The starting design was a 72-residue minibinder of four helices, modelled against the inactive glutathione S-transferase D3-like protein of Lingula unguis. Its first helix lay along a largely hydrophobic surface, with the other helices adding contacts around it.

Target sequence: MPVDLYLFQLSPPSLAVRMACKAAEVDVNIKWINTFKKEQMTEEYLKINPDHTCPTIVDDGFCLWESKAIMPYLLEKYGKNESLYPKDIKQRAIIDRALMFNAITFTPKVYGVLLPRLAKNEVSEEAEKEFKEKAMDKLNRDLEGKQFIAGDNLTIADFAFWGLITLLGLFDIDTSPWSNICSWAERMKALPYYEECHKELFEFWEEMKKVES

Starting binder: SDFAKLAFLLLIMSYENPEMFRELFSKAVENFDNPEELKEFLDDFLDMVLSSISDFSDFFEFIKRLKEIFKK

Predicted complex (target, then binder):
Amino acid sequence: MPVDLYLFQLSPPSLAVRMACKAAEVDVNIKWINTFKKEQMTEEYLKINPDHTCPTIVDDGFCLWESKAIMPYLLEKYGKNESLYPKDIKQRAIIDRALMFNAITFTPKVYGVLLPRLAKNEVSEEAEKEFKEKAMDKLNRDLEGKQFIAGDNLTIADFAFWGLITLLGLFDIDTSPWSNICSWAERMKALPYYEECHKELFEFWEEMKKVES
Amino acid sequence: SDFAKLAFLLLIMSYENPEMFRELFSKAVENFDNPEELKEFLDDFLDMVLSSISDFSDFFEFIKRLKEIFKK
């Protein structure tokens, strides 16, 4: 039976899992949680994930959430492309380090600058500096001399970062100062399943923009 | 448009990590003229998201509320 994959169209971590599944040829049954009725959200989904977050998987009764745990699990159990999460201990350690950087530092620094900018509140100099230095400058340096985040091959580390880079683009944040990130983004957009994986995101975004008219 | 982007951000953070979202939202709005109104919006918004947003008319009403709050 396919793995049940509970996603939200706009969610960066949902996009990461979707791209990883496509790249590794993992067969999934996608369920869009924003279409759930109240009973489905407050009764059925809470039995699957008591934290009520997404992405979430159900694999033959095994429930797991956190995209950065889901991707290793799916790749190890079902994946047909070992290079996405290789068994070599040193290569895997570099990937895991990138996943921790994404979760601990990159994601909070991105959201920490975007939310006050969009709320038309004064963003602290410290928040702006940390976004630049601890998130963007660091990712740009980590890409120096490499085609992908963990080396010369695409891995789940790349999917973990991609959703937030897409978000910056949709929000018209200028990323041109970070040339290695820009080059890497072009390689990510060239993936053969790129358009398929972004279809629902771009459609939902177009619907949301209609509210302003 | 800043309001559509903000709505986008509120939704994704709500589903990703609601506790981090509460912390970052509270910080972002602490200097607004009417922070209590914005905090009430946040509580109502999270209640809607965690209950269901399957009826987009409810979601778009929250976006309209957000626009009205920022006009003040």

Every structure and outcome here reflects a computed view of the interface, not a laboratory measurement. Each mutant was compared with the parent sequence, the best design up to that point, and all replacements were in the binder.

The first mutant combined K5M and Y15I. Binder Lys5 had formed a salt bridge with target Asp172, while Tyr15 lay against target Phe8, Ile33 and Cys54. The mutant was expected to be a much weaker binder. Met5 kept the packing but lost the polar contacts, and Ile15 lost target Ile33 and a backbone hydrogen bond to Cys54. Either replacement could have been responsible.

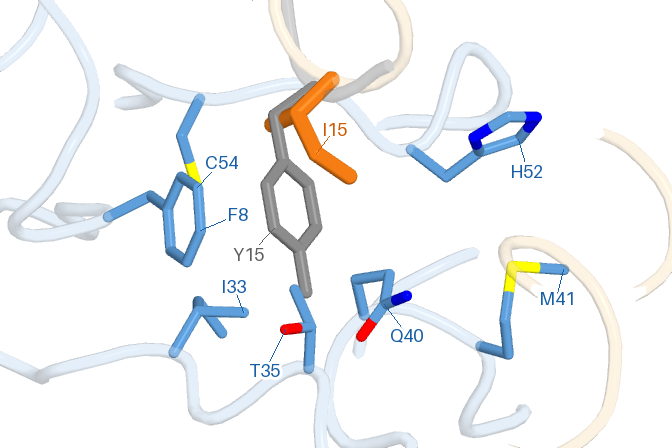
Y15I near target Phe8, Ile33 and Cys54, with the old side chain gray, the new one orange and target residues blue. Throughout, dashed lines are the polar contacts of just the one model drawn; only those that persist from model to model count as bonds in the text.

L50K and S52G altered helix 3 and the following loop, which had touched target His52 through Leu50, and target Phe36 and Lys38 through Ser52. A stronger binder was expected, and both replacements were carried forward. Lys50 added target Leu46, while Gly52 made only glancing contacts. Lysine can pack with its long stem while leaving its charge in water, which may have suited this site.

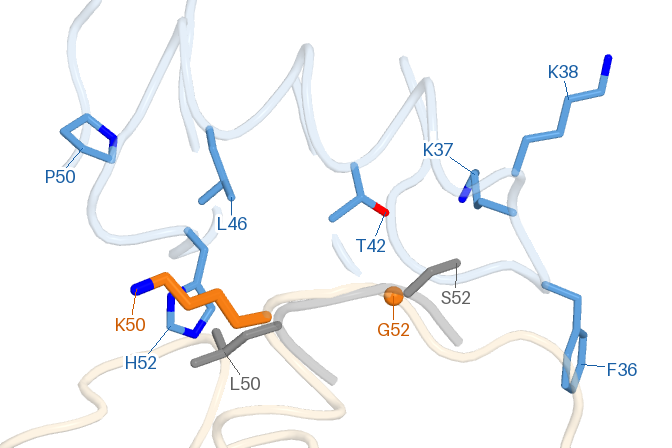
L50K and S52G with target Phe36, Lys38, Leu46 and His52.

S54T and D55E changed two binder loop residues that lacked lasting target contacts. Predicted binding was about the same, and the parent sequence stayed. Thr54 only grazed the target and Glu55 remained free, so these conservative replacements probably added little.

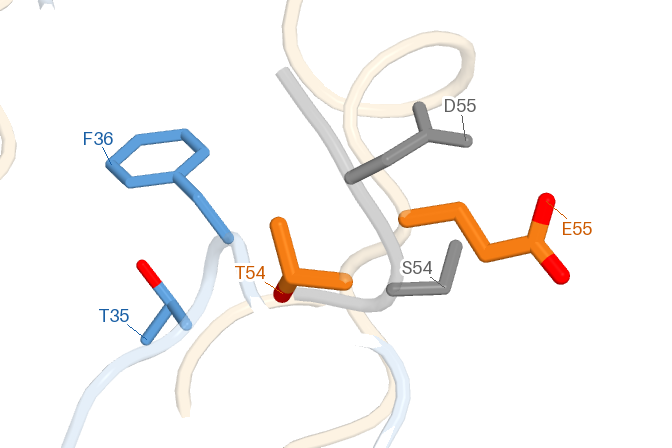
S54T and D55E beside target Thr35 and Phe36.

F21A, in helix 2, came with S54M in the loop; neither old residue had engaged the target steadily. This mutant was expected to be a stronger binder and became the parent sequence. Met54 rested against target Thr35 and Phe36, whereas Ala21 stayed out of the interface. Methionine's hydrophobic reach was a plausible explanation, although an indirect effect of Ala21 could not be excluded.

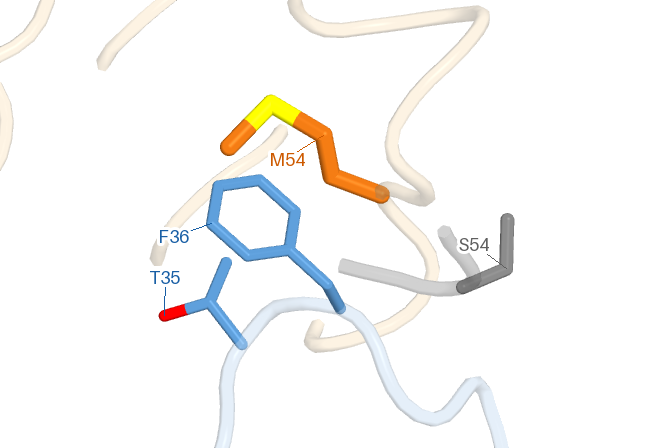
S54M beside target Thr35 and Phe36.

F3W and L11T both fell in helix 1, where Phe3 had brushed target Ala119 and Leu11 had met target Phe8 and Phe36. The prediction was a weaker binder. Trp3 found no steady partner, and Thr11 kept only target Phe8. A short, polar side chain probably covered the two aromatic rings less well.

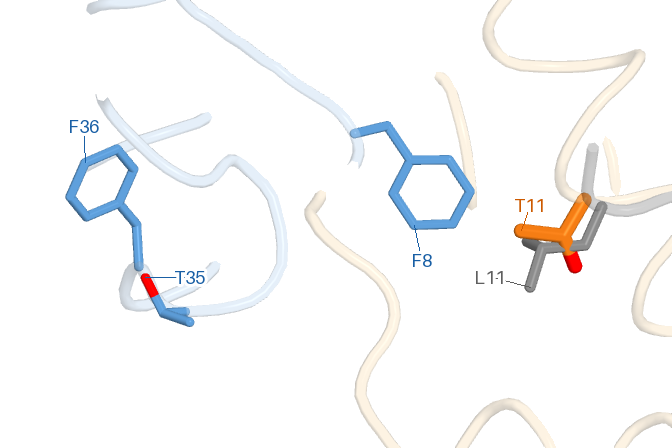
L11T with target Phe8, Thr35 and Phe36.

A4L enlarged a helix 1 residue touching target Glu212, and M48L changed a helix 3 residue outside the interface. Binding was expected to be comparable, and neither was kept. Leu4 additionally reached target Met208, but binder Ser1 lost its hydrogen bond to target Glu212, perhaps cancelling the gain.

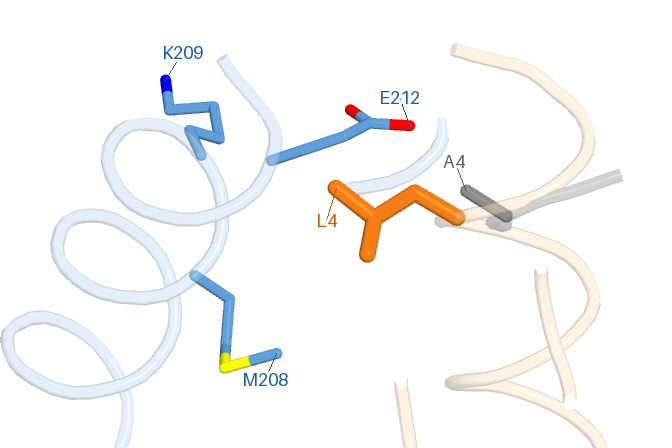
A4L near target Met208, Lys209 and Glu212.

M13F and M20L replaced methionines in helices 1 and 2. Both had contacted target Tyr111, the first also reaching Leu115 and the second Thr107 and Pro108. A much weaker binder was expected. Phe13 retained its partners, but Leu20 held only target Pro108, and binder Glu16 stopped packing against target Tyr111. Flexible methionines may have fitted around that ring better than rigid or branched side chains.

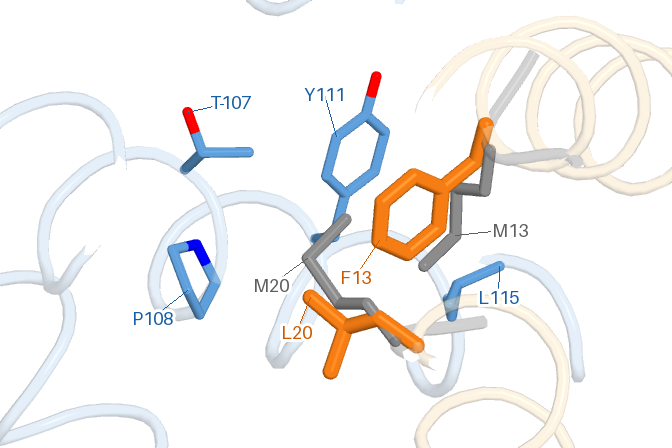
M13F and M20L with target Thr107, Pro108, Tyr111 and Leu115.

E16K was paired with F25L. Binder Glu16 had touched target Pro13 and hydrogen-bonded to Tyr111, while Phe25, in helix 2, skimmed target Leu115. This mutant was expected to be a far weaker binder. It could not be placed reliably on the target, so its contacts offered no explanation. The charge reversal was the likelier cause, since lysine cannot accept a hydrogen bond as glutamate does.

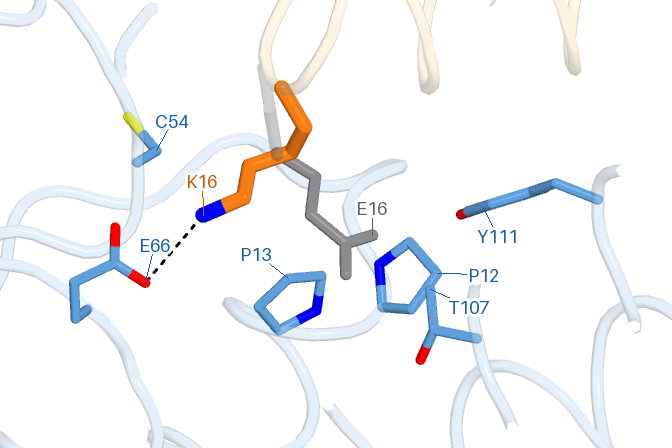
E16K with target Pro13, Glu66 and Tyr111.

L9A shortened a helix 1 leucine nestled among target Tyr111, Leu114, Leu115, Leu118 and Phe171, while G52R replaced a glycine grazing target Thr42. The pair was predicted to bind more weakly. Ala9 reached only target Phe171, and Arg52, despite a backbone hydrogen bond to target Thr42, sat close to the target's positive Lys38. Both an emptied pocket and charge repulsion were plausible costs.

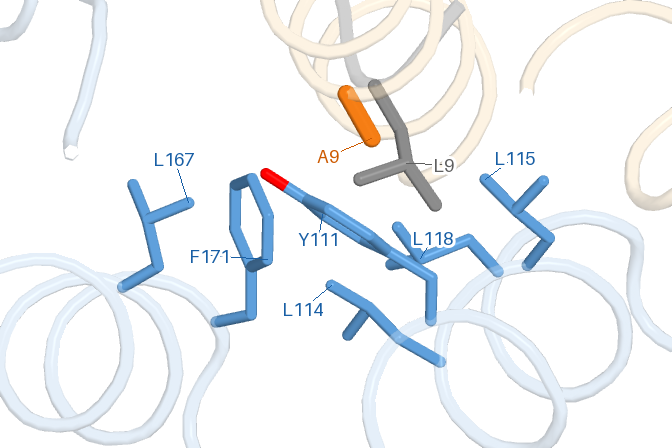
L9A among target Tyr111, Leu114, Leu115, Leu118 and Phe171.

S1Y and K5V changed the binder's amino end, where the Ser1 backbone bonded to target Glu212 and Lys5 paired with target Asp172. The result was expected to be a weaker binder. Tyr1 preserved the backbone bond, and Val5 lay against target Leu118, Phe171 and Trp205. As with K5M, losing the salt bridge may have hurt, even though binder Asp2 gained one with target Lys120.

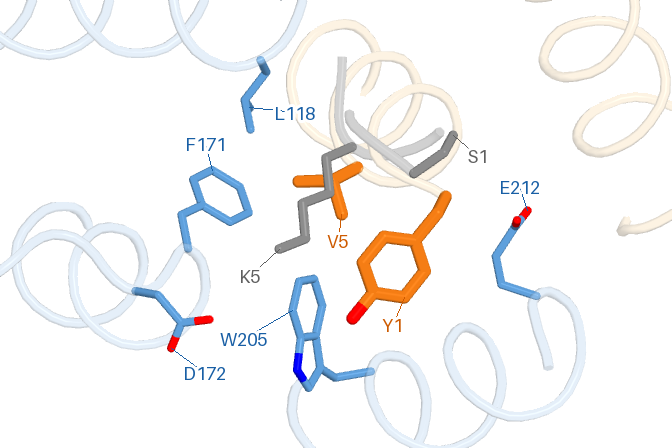
K5V and S1Y with target Leu118, Phe171, Asp172 and Glu212.

D2N and F60Y altered residues in helices 1 and 4 that touched target Leu118 and Val211, respectively. Expected binding hardly moved, and the parent sequence was retained. Both contacts survived, presumably because each new side chain resembled the old in shape.

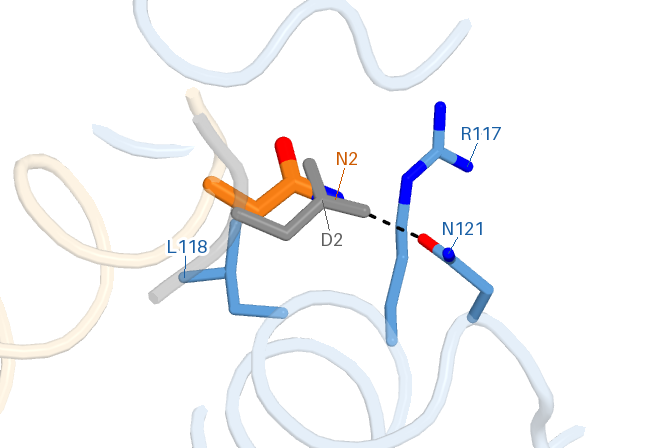
D2N near target Arg117, Leu118 and Asn121.

S1M came with F56L. Ser1 had bonded to target Glu212, and Phe56, in helix 4, had contacted target Phe36, Met208 and Val211. A binder of similar strength was expected, and it was not adopted. Met1 turned to target Ala119, while Leu56 met target Phe36 and Phe204, suggesting that these positions could trade partners cheaply.

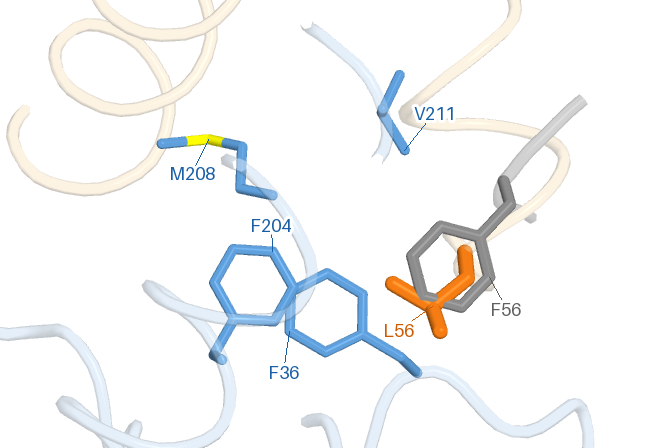
F56L with target Phe36, Phe204, Met208 and Val211.

I12V trimmed a helix 1 residue lying on target Leu10, Pro12 and Leu167, and D55G replaced an aspartate paired with target Lys38. Predicted binding was essentially unchanged, so the parent sequence stood. Val12 lost target Leu167 and Gly55 lost the salt bridge. New backbone hydrogen bonds from binder Gly52 and Phe56 to target Thr42 and Phe36 may have compensated.

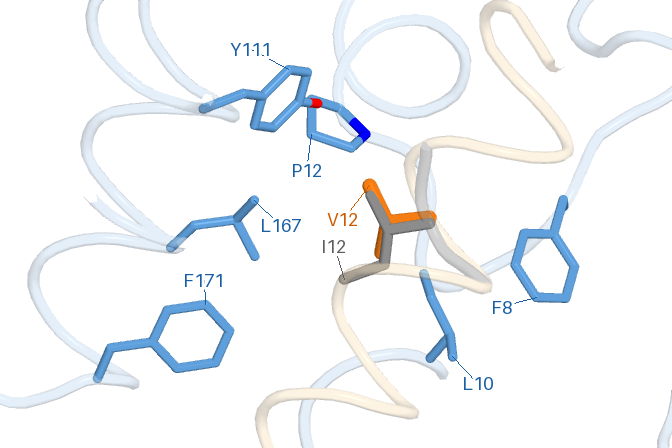
I12V among target Leu10, Pro12 and Leu167.

F59M and F60W changed neighbours in helix 4, the first touching target Phe36 and Met208, the second target Val211. The mutant was expected to bind about equally well and was set aside. Trp60 kept its partner while Met59 disengaged, suggesting that the contacts of Phe59 were dispensable.

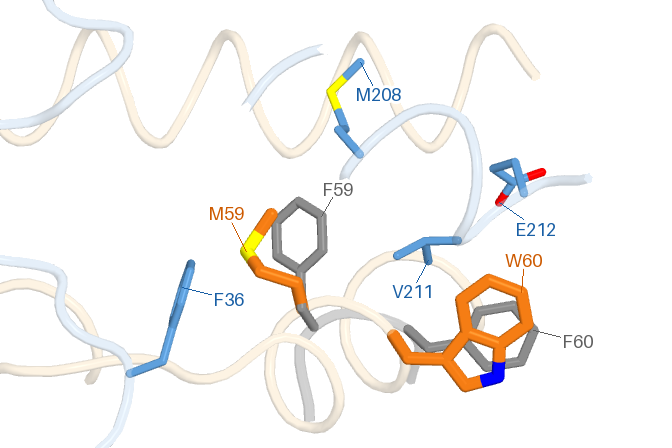
F59M and F60W with target Phe36, Met208 and Val211.

K50L and M54S restored two starting residues. Lys50 had touched target Leu46 and His52, and Met54 target Thr35 and Phe36. A weaker binder was expected. Leu50 lost target Leu46, though it gained a backbone bond to Thr42, and Ser54 held no steady contact. Because binder Ala21 and Gly52 remained, at least one of Lys50 and Met54 appeared to contribute.

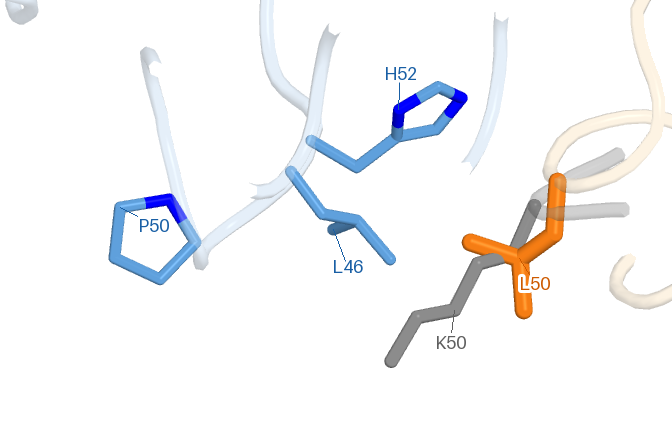
K50L near target Leu46, Pro50 and His52.

E16Y and K50A replaced the glutamate bonded to target Tyr111 and the lysine spanning target Leu46 and His52. This combination was expected to be a weaker binder. Tyr16 touched target Pro13, Thr107 and Tyr111 without the hydrogen bond, and Ala50 reached only target His52. Either loss could have explained the decline.

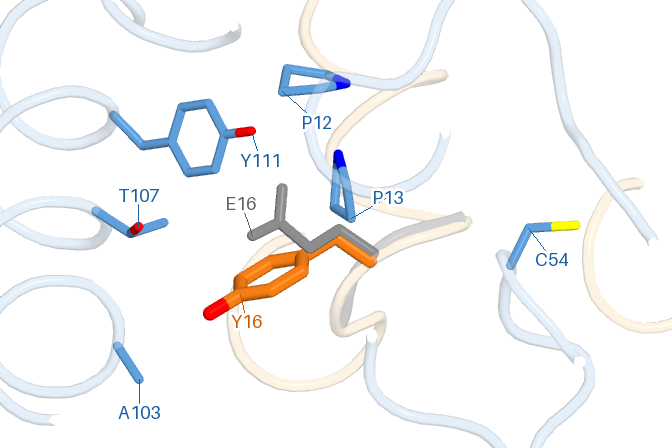
E16Y with target Pro13, Thr107 and Tyr111.

L11E and Y15D put acids into helix 1, where Leu11 had covered target Phe8 and Phe36, and Tyr15 target Phe8, Ile33 and Thr35. The prediction was a much weaker binder. Glu11 and Asp15 hydrogen-bonded to target Thr35 and Cys54, respectively, but the binder shifted and its Lys5 lost the salt bridge. Drawing charges out of water onto an aromatic surface probably cost more than those bonds returned.

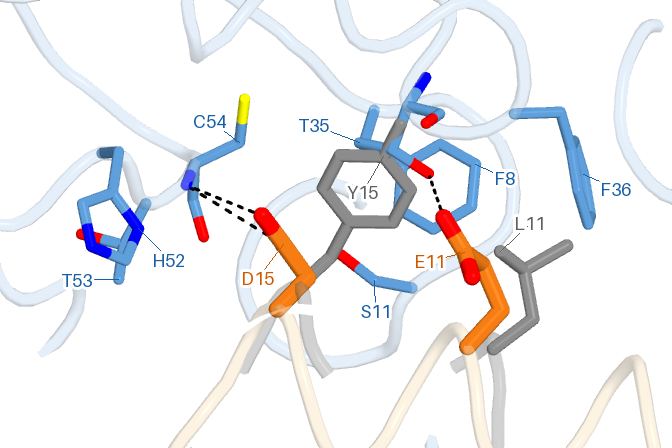
Y15D and L11E with target Phe8, Thr35, Phe36 and Cys54.

The best design overall carried F21A, L50K, S52G and S54M. Its interface was modelled with confidence, and it was expected to be a much stronger binder than the starting design.

Final binder: SDFAKLAFLLLIMSYENPEMARELFSKAVENFDNPEELKEFLDDFLDMVKSGIMDFSDFFEFIKRLKEIFKK

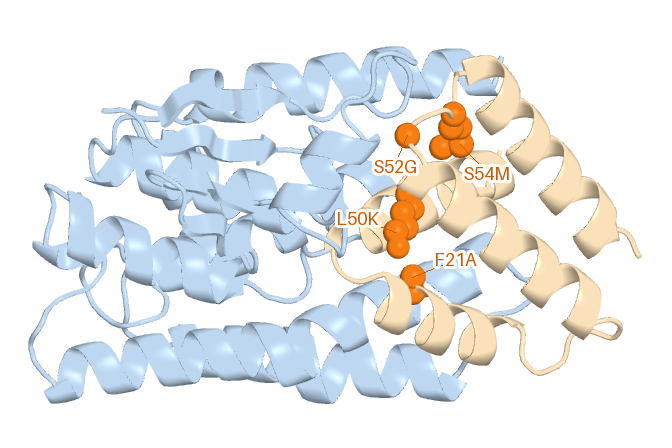
The final complex, with the target pale blue, the binder pale orange and side chains that differ from the start as orange spheres.

Against this target, the predictions favored a hydrophobic first helix with a few well-placed charges, although paired replacements left individual contributions uncertain. The favored binder had Leu9 in the pocket by target Leu115 and Phe171, Leu11 and Tyr15 over target Phe8, and flexible Met13 and Met20 around target Tyr111. It kept positive Lys5 opposite target Asp172 and a hydrogen-bond acceptor, Glu16, at target Tyr111. Long side chains, Lys50 and Met54, extended the interface to target Leu46 and Thr35, while helix 4 tolerated other hydrophobic residues. The predictions disfavored shrinking the central leucines, placing acids against target Phe8, giving up binder Lys5 or Glu16, and possibly bringing positive charge near target Lys38.